# Reading the interface between a minibinder and a bacterial cupin

The target was a bacterial cupin, or possibly one domain of it: MSTKRNIWKEFDLITEQWSPRVVADANGQSVKLAKIENQLVWHSHEKEDEIFLIMKGSVTIQYRDRDDVVLNEGDIHTVPKGVEHNPLASGECWVMLFEPKETAHTGNVQSDKTRSVEEQRASIDA

The starting design was an 84-residue minibinder with three helices: GPPLATPAQFAELRRMFLALLDEVRALQRQKRAVSAAPDGQSEAARRRRATISAEQRVAFAKMQVLRDYYREHGGESLDDLVGI

In the starting model, the binder's first helix lay against the target loop around Glu16, Gln17 and Trp18. Its second helix crossed the target stretch from Gln39 to Trp42. The third helix and tail reached target His43 and His45, and the binder's last residue, Ile84, sat among target Trp18, Pro20 and Leu97.

All structures and changes in binding described here were computed, not measured. Each variant was ranked against the template, meaning the best design up to that point, and a mutation was carried forward only if its variant ranked higher.

## The first helix and the target's Glu16 loop

With arginine 25 mutated to glutamate, the binder was predicted to grip the target far worse. Binder Arg25 had rested against target Glu16 and hydrogen-bonded to the backbone of target Gln17 and Trp18. The variant could not be placed reliably on the target, so its contacts were unknown, but repulsion between the new carboxylate and target Glu16 was a plausible cause.

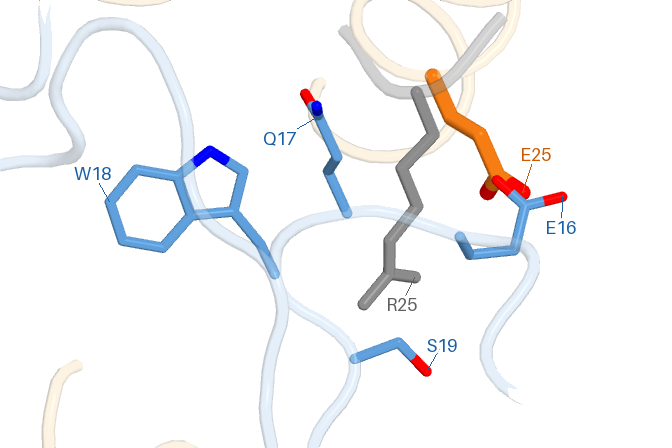
Arginine 25 to glutamate, overlaid on the template's pose, with the old side chain gray, the new one orange, and target Glu16, Gln17, Trp18 and Ser19 blue. Only one of the repeated predictions is pictured each time, with dashes for its possible hydrogen bonds; the discussion ignores those that don't recur across predictions.

Mutating arginine 32 to glutamate sharply reduced predicted binding. The arginine had donated a hydrogen bond to the backbone of target Thr15, which a charged glutamate cannot do. Again no dependable pose emerged, and the reversed charge may have been unwelcome near target Glu92.

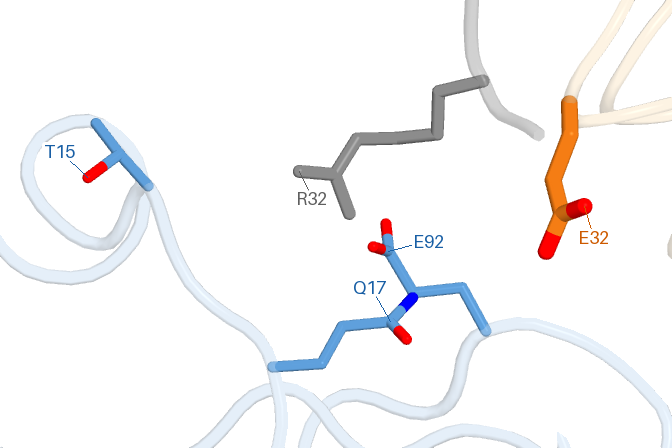
Arginine 32 to glutamate, with target Thr15, Gln17 and Glu92.

In the model, arginine 25 to methionine appeared to leave the binder no better or worse at binding. Methionine still lay against target Glu16 but gave up the hydrogen bonds to the target backbone. Those bonds therefore seemed dispensable, which suggested that glutamate had suffered here mainly from its negative charge. The starting design remained the template.

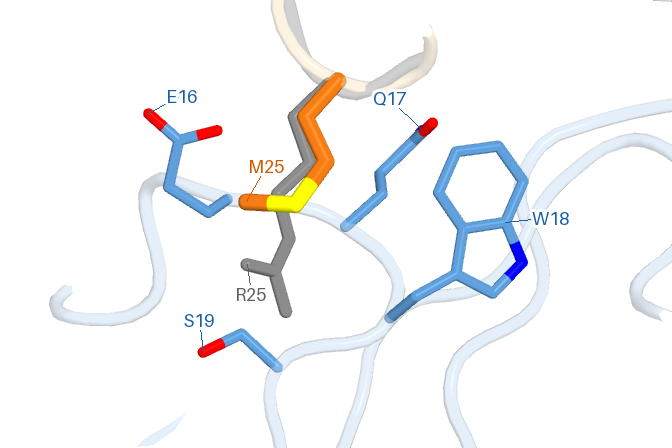
Arginine 25 to methionine, beside target Glu16, Gln17 and Trp18.

## Around target Leu40 and Asp112

With phenylalanine 60 changed to tyrosine, the target was predicted to be engaged about as well as by the template. On the second helix, binder Phe60 had leaned on target Gln39 and Leu40. Tyrosine kept those contacts, reached target Asn38 and hydrogen-bonded to the backbone of target Gln39. A new hydrogen bond often only replaces one made with water, which may explain the lack of gain.

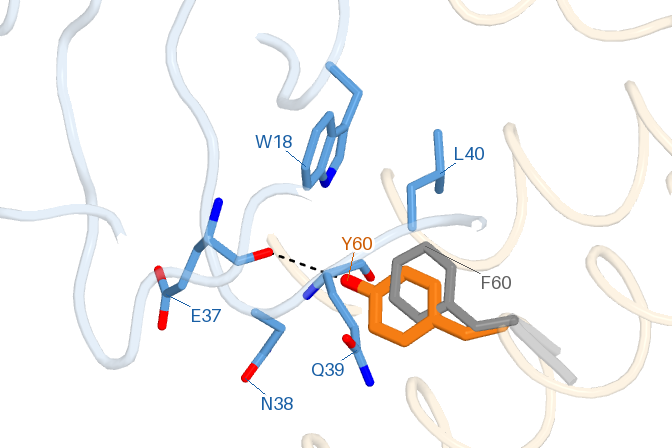
Phenylalanine 60 to tyrosine, with target Asn38, Gln39 and Leu40.

When arginine 14 to lysine was assessed, the binder performed like the template in the prediction. Lysine preserved this first-helix position's salt bridge to target Asp112 and also packed against that residue. Either positive side chain apparently served.

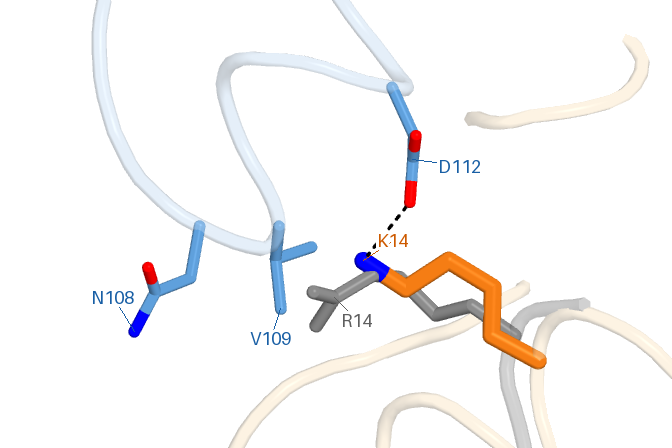
Arginine 14 to lysine, near target Asn108, Val109 and Asp112.

With phenylalanine 60 mutated to isoleucine, the binder was predicted to grip the target far better. Isoleucine kept the contact with target Leu40 and dropped the one with target Gln39, while the binder's third helix and tail also lost some contacts. These changes did not explain the gain, though a compact aliphatic side chain may have fitted more easily than an aromatic ring. This variant became the template.

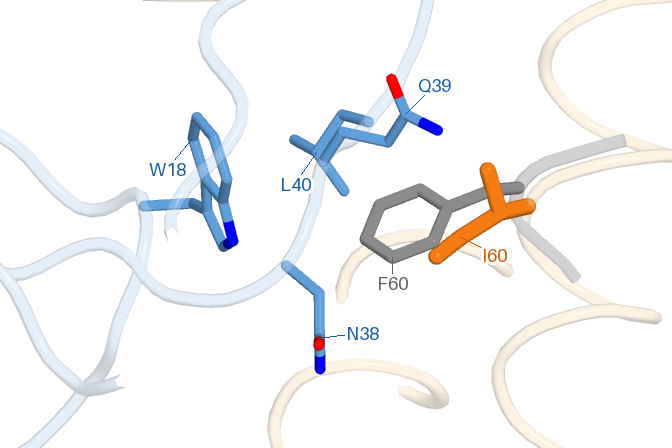
Phenylalanine 60 to isoleucine, with target Trp18, Asn38, Gln39 and Leu40.

## The first two helices and target residues 37 to 44

Changing arginine 67 to glutamate boosted predicted binding. Binder Arg67, on the second helix, had formed a salt bridge with target Glu84 and a hydrogen bond to the backbone of target Trp42, whereas glutamate simply lay against target Val41. One turn along, binder Arg71 gained a hydrogen bond to target Ser44, so the benefit may have come from letting that neighbour settle against the target. Glu67 joined Ile60 in the template.

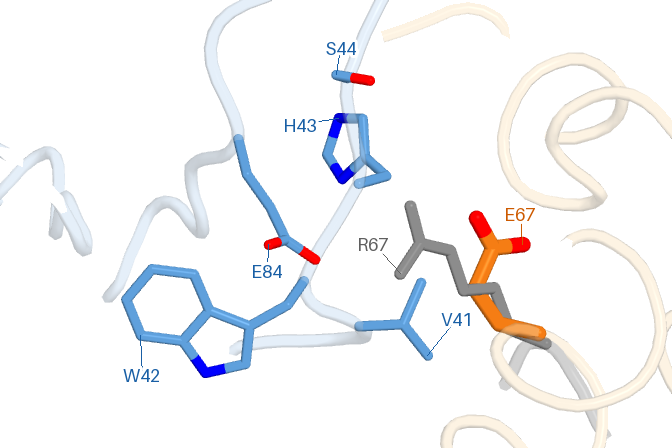
Arginine 67 to glutamate, with target Val41, Trp42, Ser44 and Glu84.

In the model, glutamine 56 to proline appeared to leave the binder worse at binding. The glutamine had only grazed target Asn38, and proline made no lasting contact. Proline lacks the backbone amide hydrogen that a helix relies on, so strain in the second helix was a likely cause. New salt bridges elsewhere did not compensate, and the mutation was dropped.

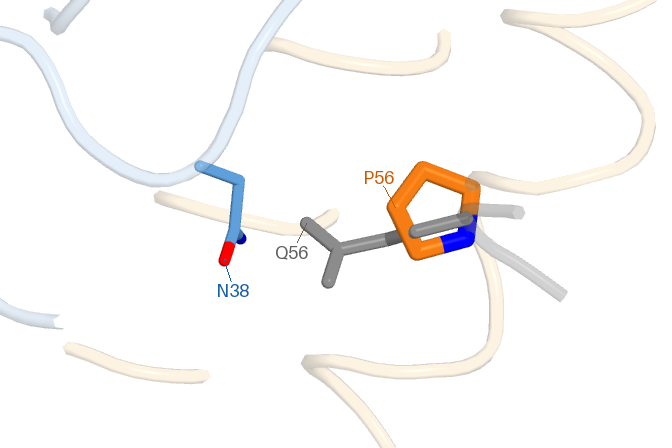
Glutamine 56 to proline, near target Asn38.

With arginine 32 changed to leucine, predicted engagement of the target was far worse than for the template. In this template, binder Arg32 had formed a salt bridge with target Glu92, while the leucine variant had no trustworthy placement. Since both an acidic and a hydrophobic replacement had fared badly, the position seemed to need arginine's positive charge or its long reach as a hydrogen-bond donor.

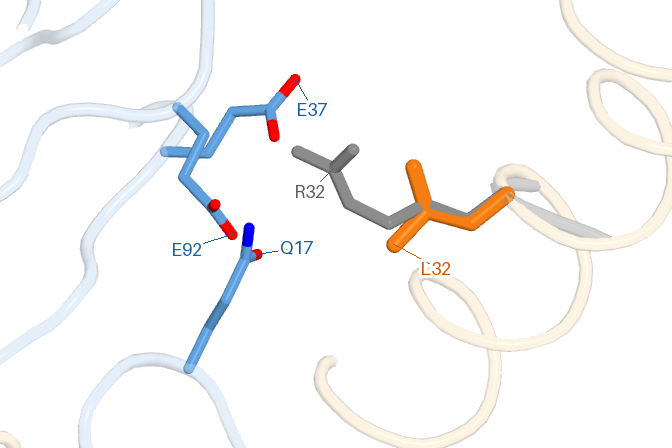
Arginine 32 to leucine, overlaid on the template's pose, with target Gln17, Glu37 and Glu92.

## The third helix and target His43

When aspartate 79 to methionine was assessed, the binder was predicted to outperform the template. Binder Asp79 had touched target Val41 and His43 and hydrogen-bonded to the histidine. Methionine lost that bond but kept the packing and extended it to target Leu40. A flexible nonpolar chain probably suited this largely hydrophobic patch better than a carboxylate, which is costly to remove from water. Met79 was carried forward with Ile60 and Glu67.

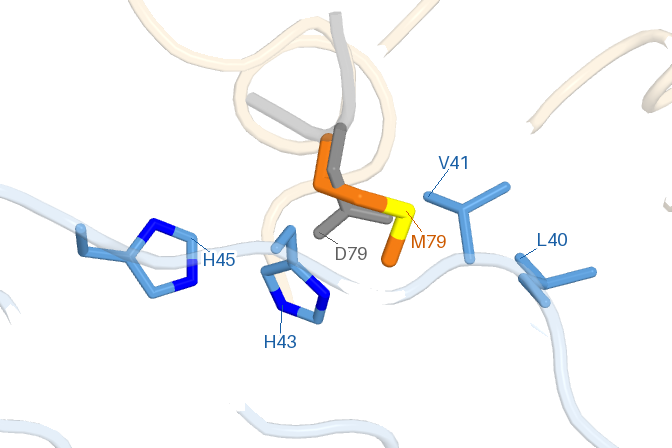
Aspartate 79 to methionine, with target Leu40, Val41, His43 and His45.

## The polar edges of the site

With glutamine 28 mutated to leucine, the binder was expected to grip the target about the same. This first-helix position exchanged a hydrogen bond to target Glu37 for packing against target Gln17 and Glu37. The trade seemed roughly even, and the template kept its glutamine.

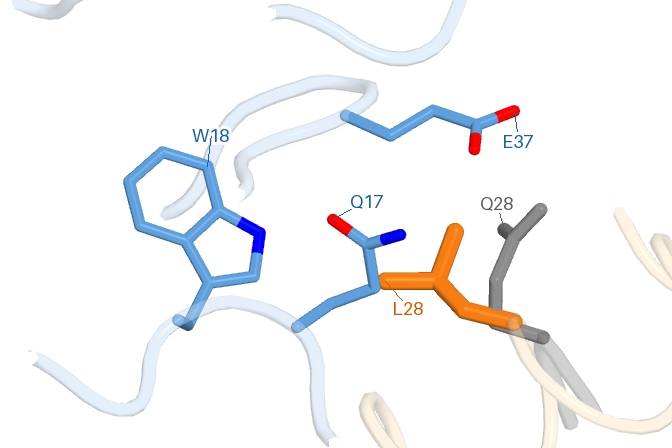
Glutamine 28 to leucine, beside target Gln17, Trp18 and Glu37.

Shortening glutamate 76 to aspartate did not appreciably alter predicted binding. From the loop before the third helix, binder Glu76 had formed a salt bridge with target Lys47, whereas aspartate had no persistent partner. Salt bridges exposed to water often contribute little, and this may have been one of them.

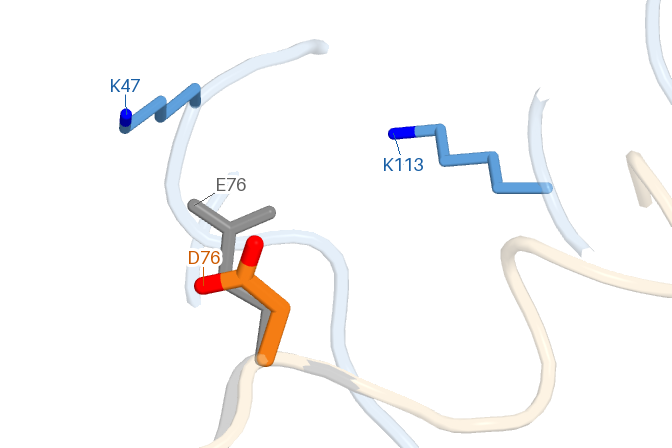
Glutamate 76 to aspartate, with target Lys47 and Lys113.

In the model, glutamine 56 to methionine appeared to leave binding neither better nor worse. Both side chains merely brushed target Asn38. Methionine sits comfortably in a helix, so its tolerance supported the idea that proline's penalty at this position had come from the backbone.

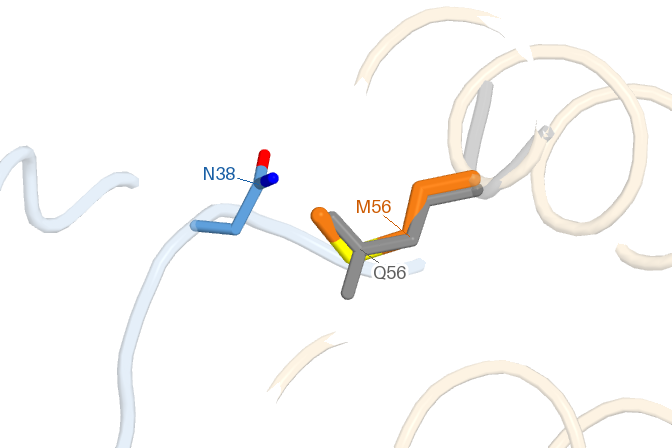
Glutamine 56 to methionine, near target Asn38.

## Around target Trp18

With arginine 25 changed to isoleucine, the target was predicted to be held about as well as by the template. Isoleucine lost the hydrogen bonds to the backbone of target Gln17 and Trp18, but nestled against target Glu16 and Trp18. As with methionine, nonpolar packing seemed sufficient here.

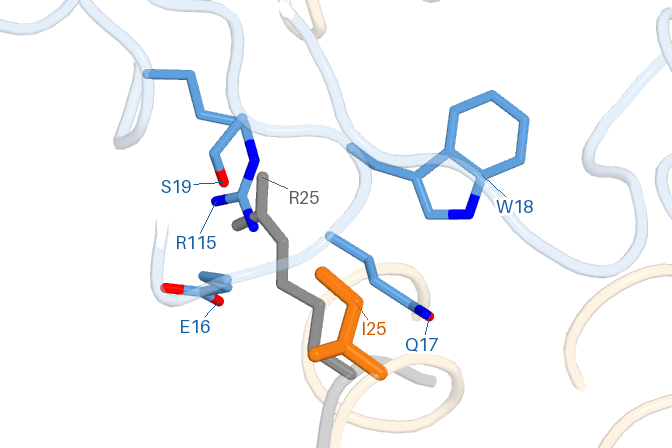
Arginine 25 to isoleucine, with target Glu16, Gln17, Trp18 and Arg115.

When isoleucine 84 to valine was assessed, the binder's computed performance was much like the template's. The smaller terminal residue still fitted against target Trp18, Pro20 and Leu97, also touched target Phe52, and kept its backbone hydrogen bond to target His45. The pocket apparently accepted either branched hydrophobic side chain.

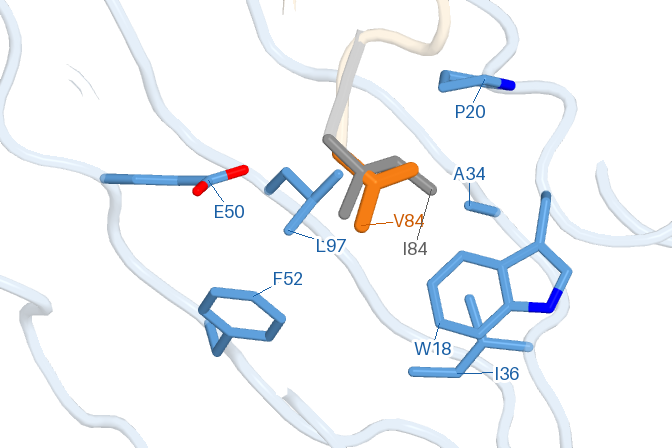
Isoleucine 84 to valine, among target Trp18, Pro20, Phe52 and Leu97.

## The face of the second helix

With glutamine 64 mutated to leucine, the binder was predicted to grip the target far worse. Binder Gln64 had packed against target Val41 and Trp42 and hydrogen-bonded to the tryptophan's backbone. Leucine retained only the valine contact. It is similar in size but has no side-chain amide, so it may have left a target backbone group covered and without a partner.

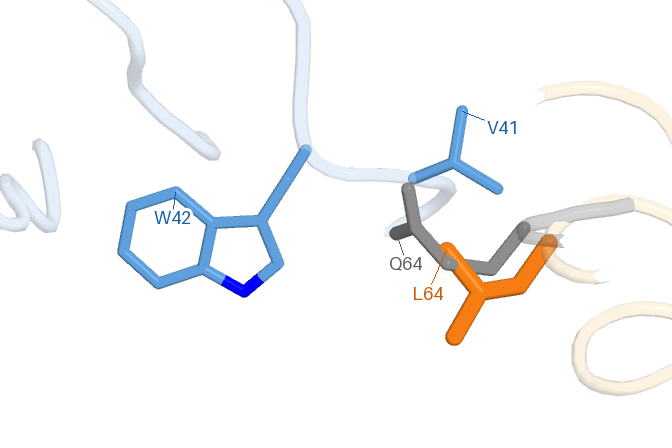
Glutamine 64 to leucine, with target Val41 and Trp42.

Mutating arginine 71 to glutamine left predicted binding essentially unaltered. Binder Arg71 had hydrogen-bonded to target Ser44 and the backbone of target Trp42, and had formed a salt bridge with target Glu84. Glutamine scarcely reached the serine. The contacts did not explain why this loss was tolerated, and the result cast doubt on Arg71 as the source of the earlier gain at binder position 67.

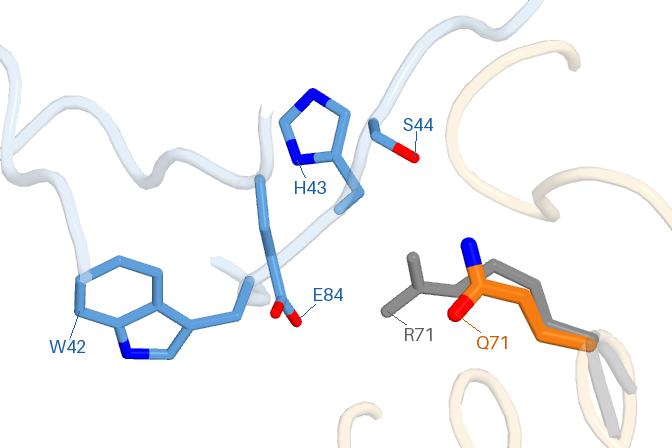
Arginine 71 to glutamine, with target Trp42, His43, Ser44 and Glu84.

In the model, isoleucine 60 to glutamine appeared to leave the binder about equally able to bind. Glutamine gave up the contact with target Leu40, instead lying against target Gln39 and hydrogen-bonding to its backbone and to target Asn38. Because a polar residue matched isoleucine, the earlier gain here probably owed more to removing the aromatic ring than to hydrophobic packing. The template kept Ile60.

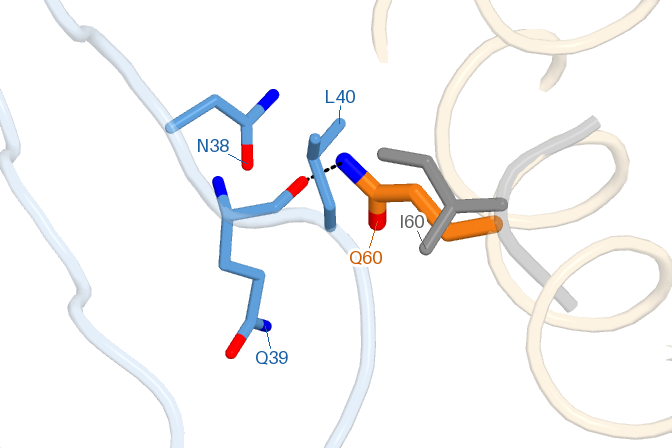
Isoleucine 60 to glutamine, with target Asn38, Gln39 and Leu40.

## The whole interface

The best design of the series carried phenylalanine 60 to isoleucine, arginine 67 to glutamate and aspartate 79 to methionine. It ranked far above the start in predicted binding, and its interface was modelled with confidence.

Its sequence was: GPPLATPAQFAELRRMFLALLDEVRALQRQKRAVSAAPDGQSEAARRRRATISAEQRVAIAKMQVLEDYYREHGGESLMDLVGI

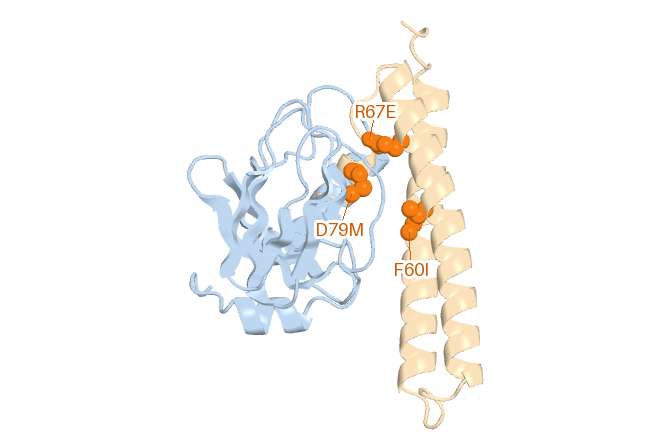
The final complex, with the target pale blue, the binder pale orange and the side chains that differ from the start shown as orange spheres.

Against this target, the predictions favored keeping binder Arg32, a long positive side chain near target Glu37 and Glu92, and binder Gln64, an amide able to bond to the backbone of target Trp42. At binder position 60 they favored a non-aromatic residue, isoleucine or glutamine. They preferred glutamate to arginine at 67, for unclear reasons, and methionine to aspartate at 79, against target Leu40, Val41 and His43.

Other binder positions were more forgiving. Position 14 took either arginine or lysine, 25 took arginine or a nonpolar chain, and 84 took isoleucine or valine, while 28, 71 and 76 tolerated the replacements tried. The choices to avoid in the binder, according to the predictions, were glutamate at 25, glutamate or leucine at 32, proline at 56, an aromatic ring at 60 and leucine at 64.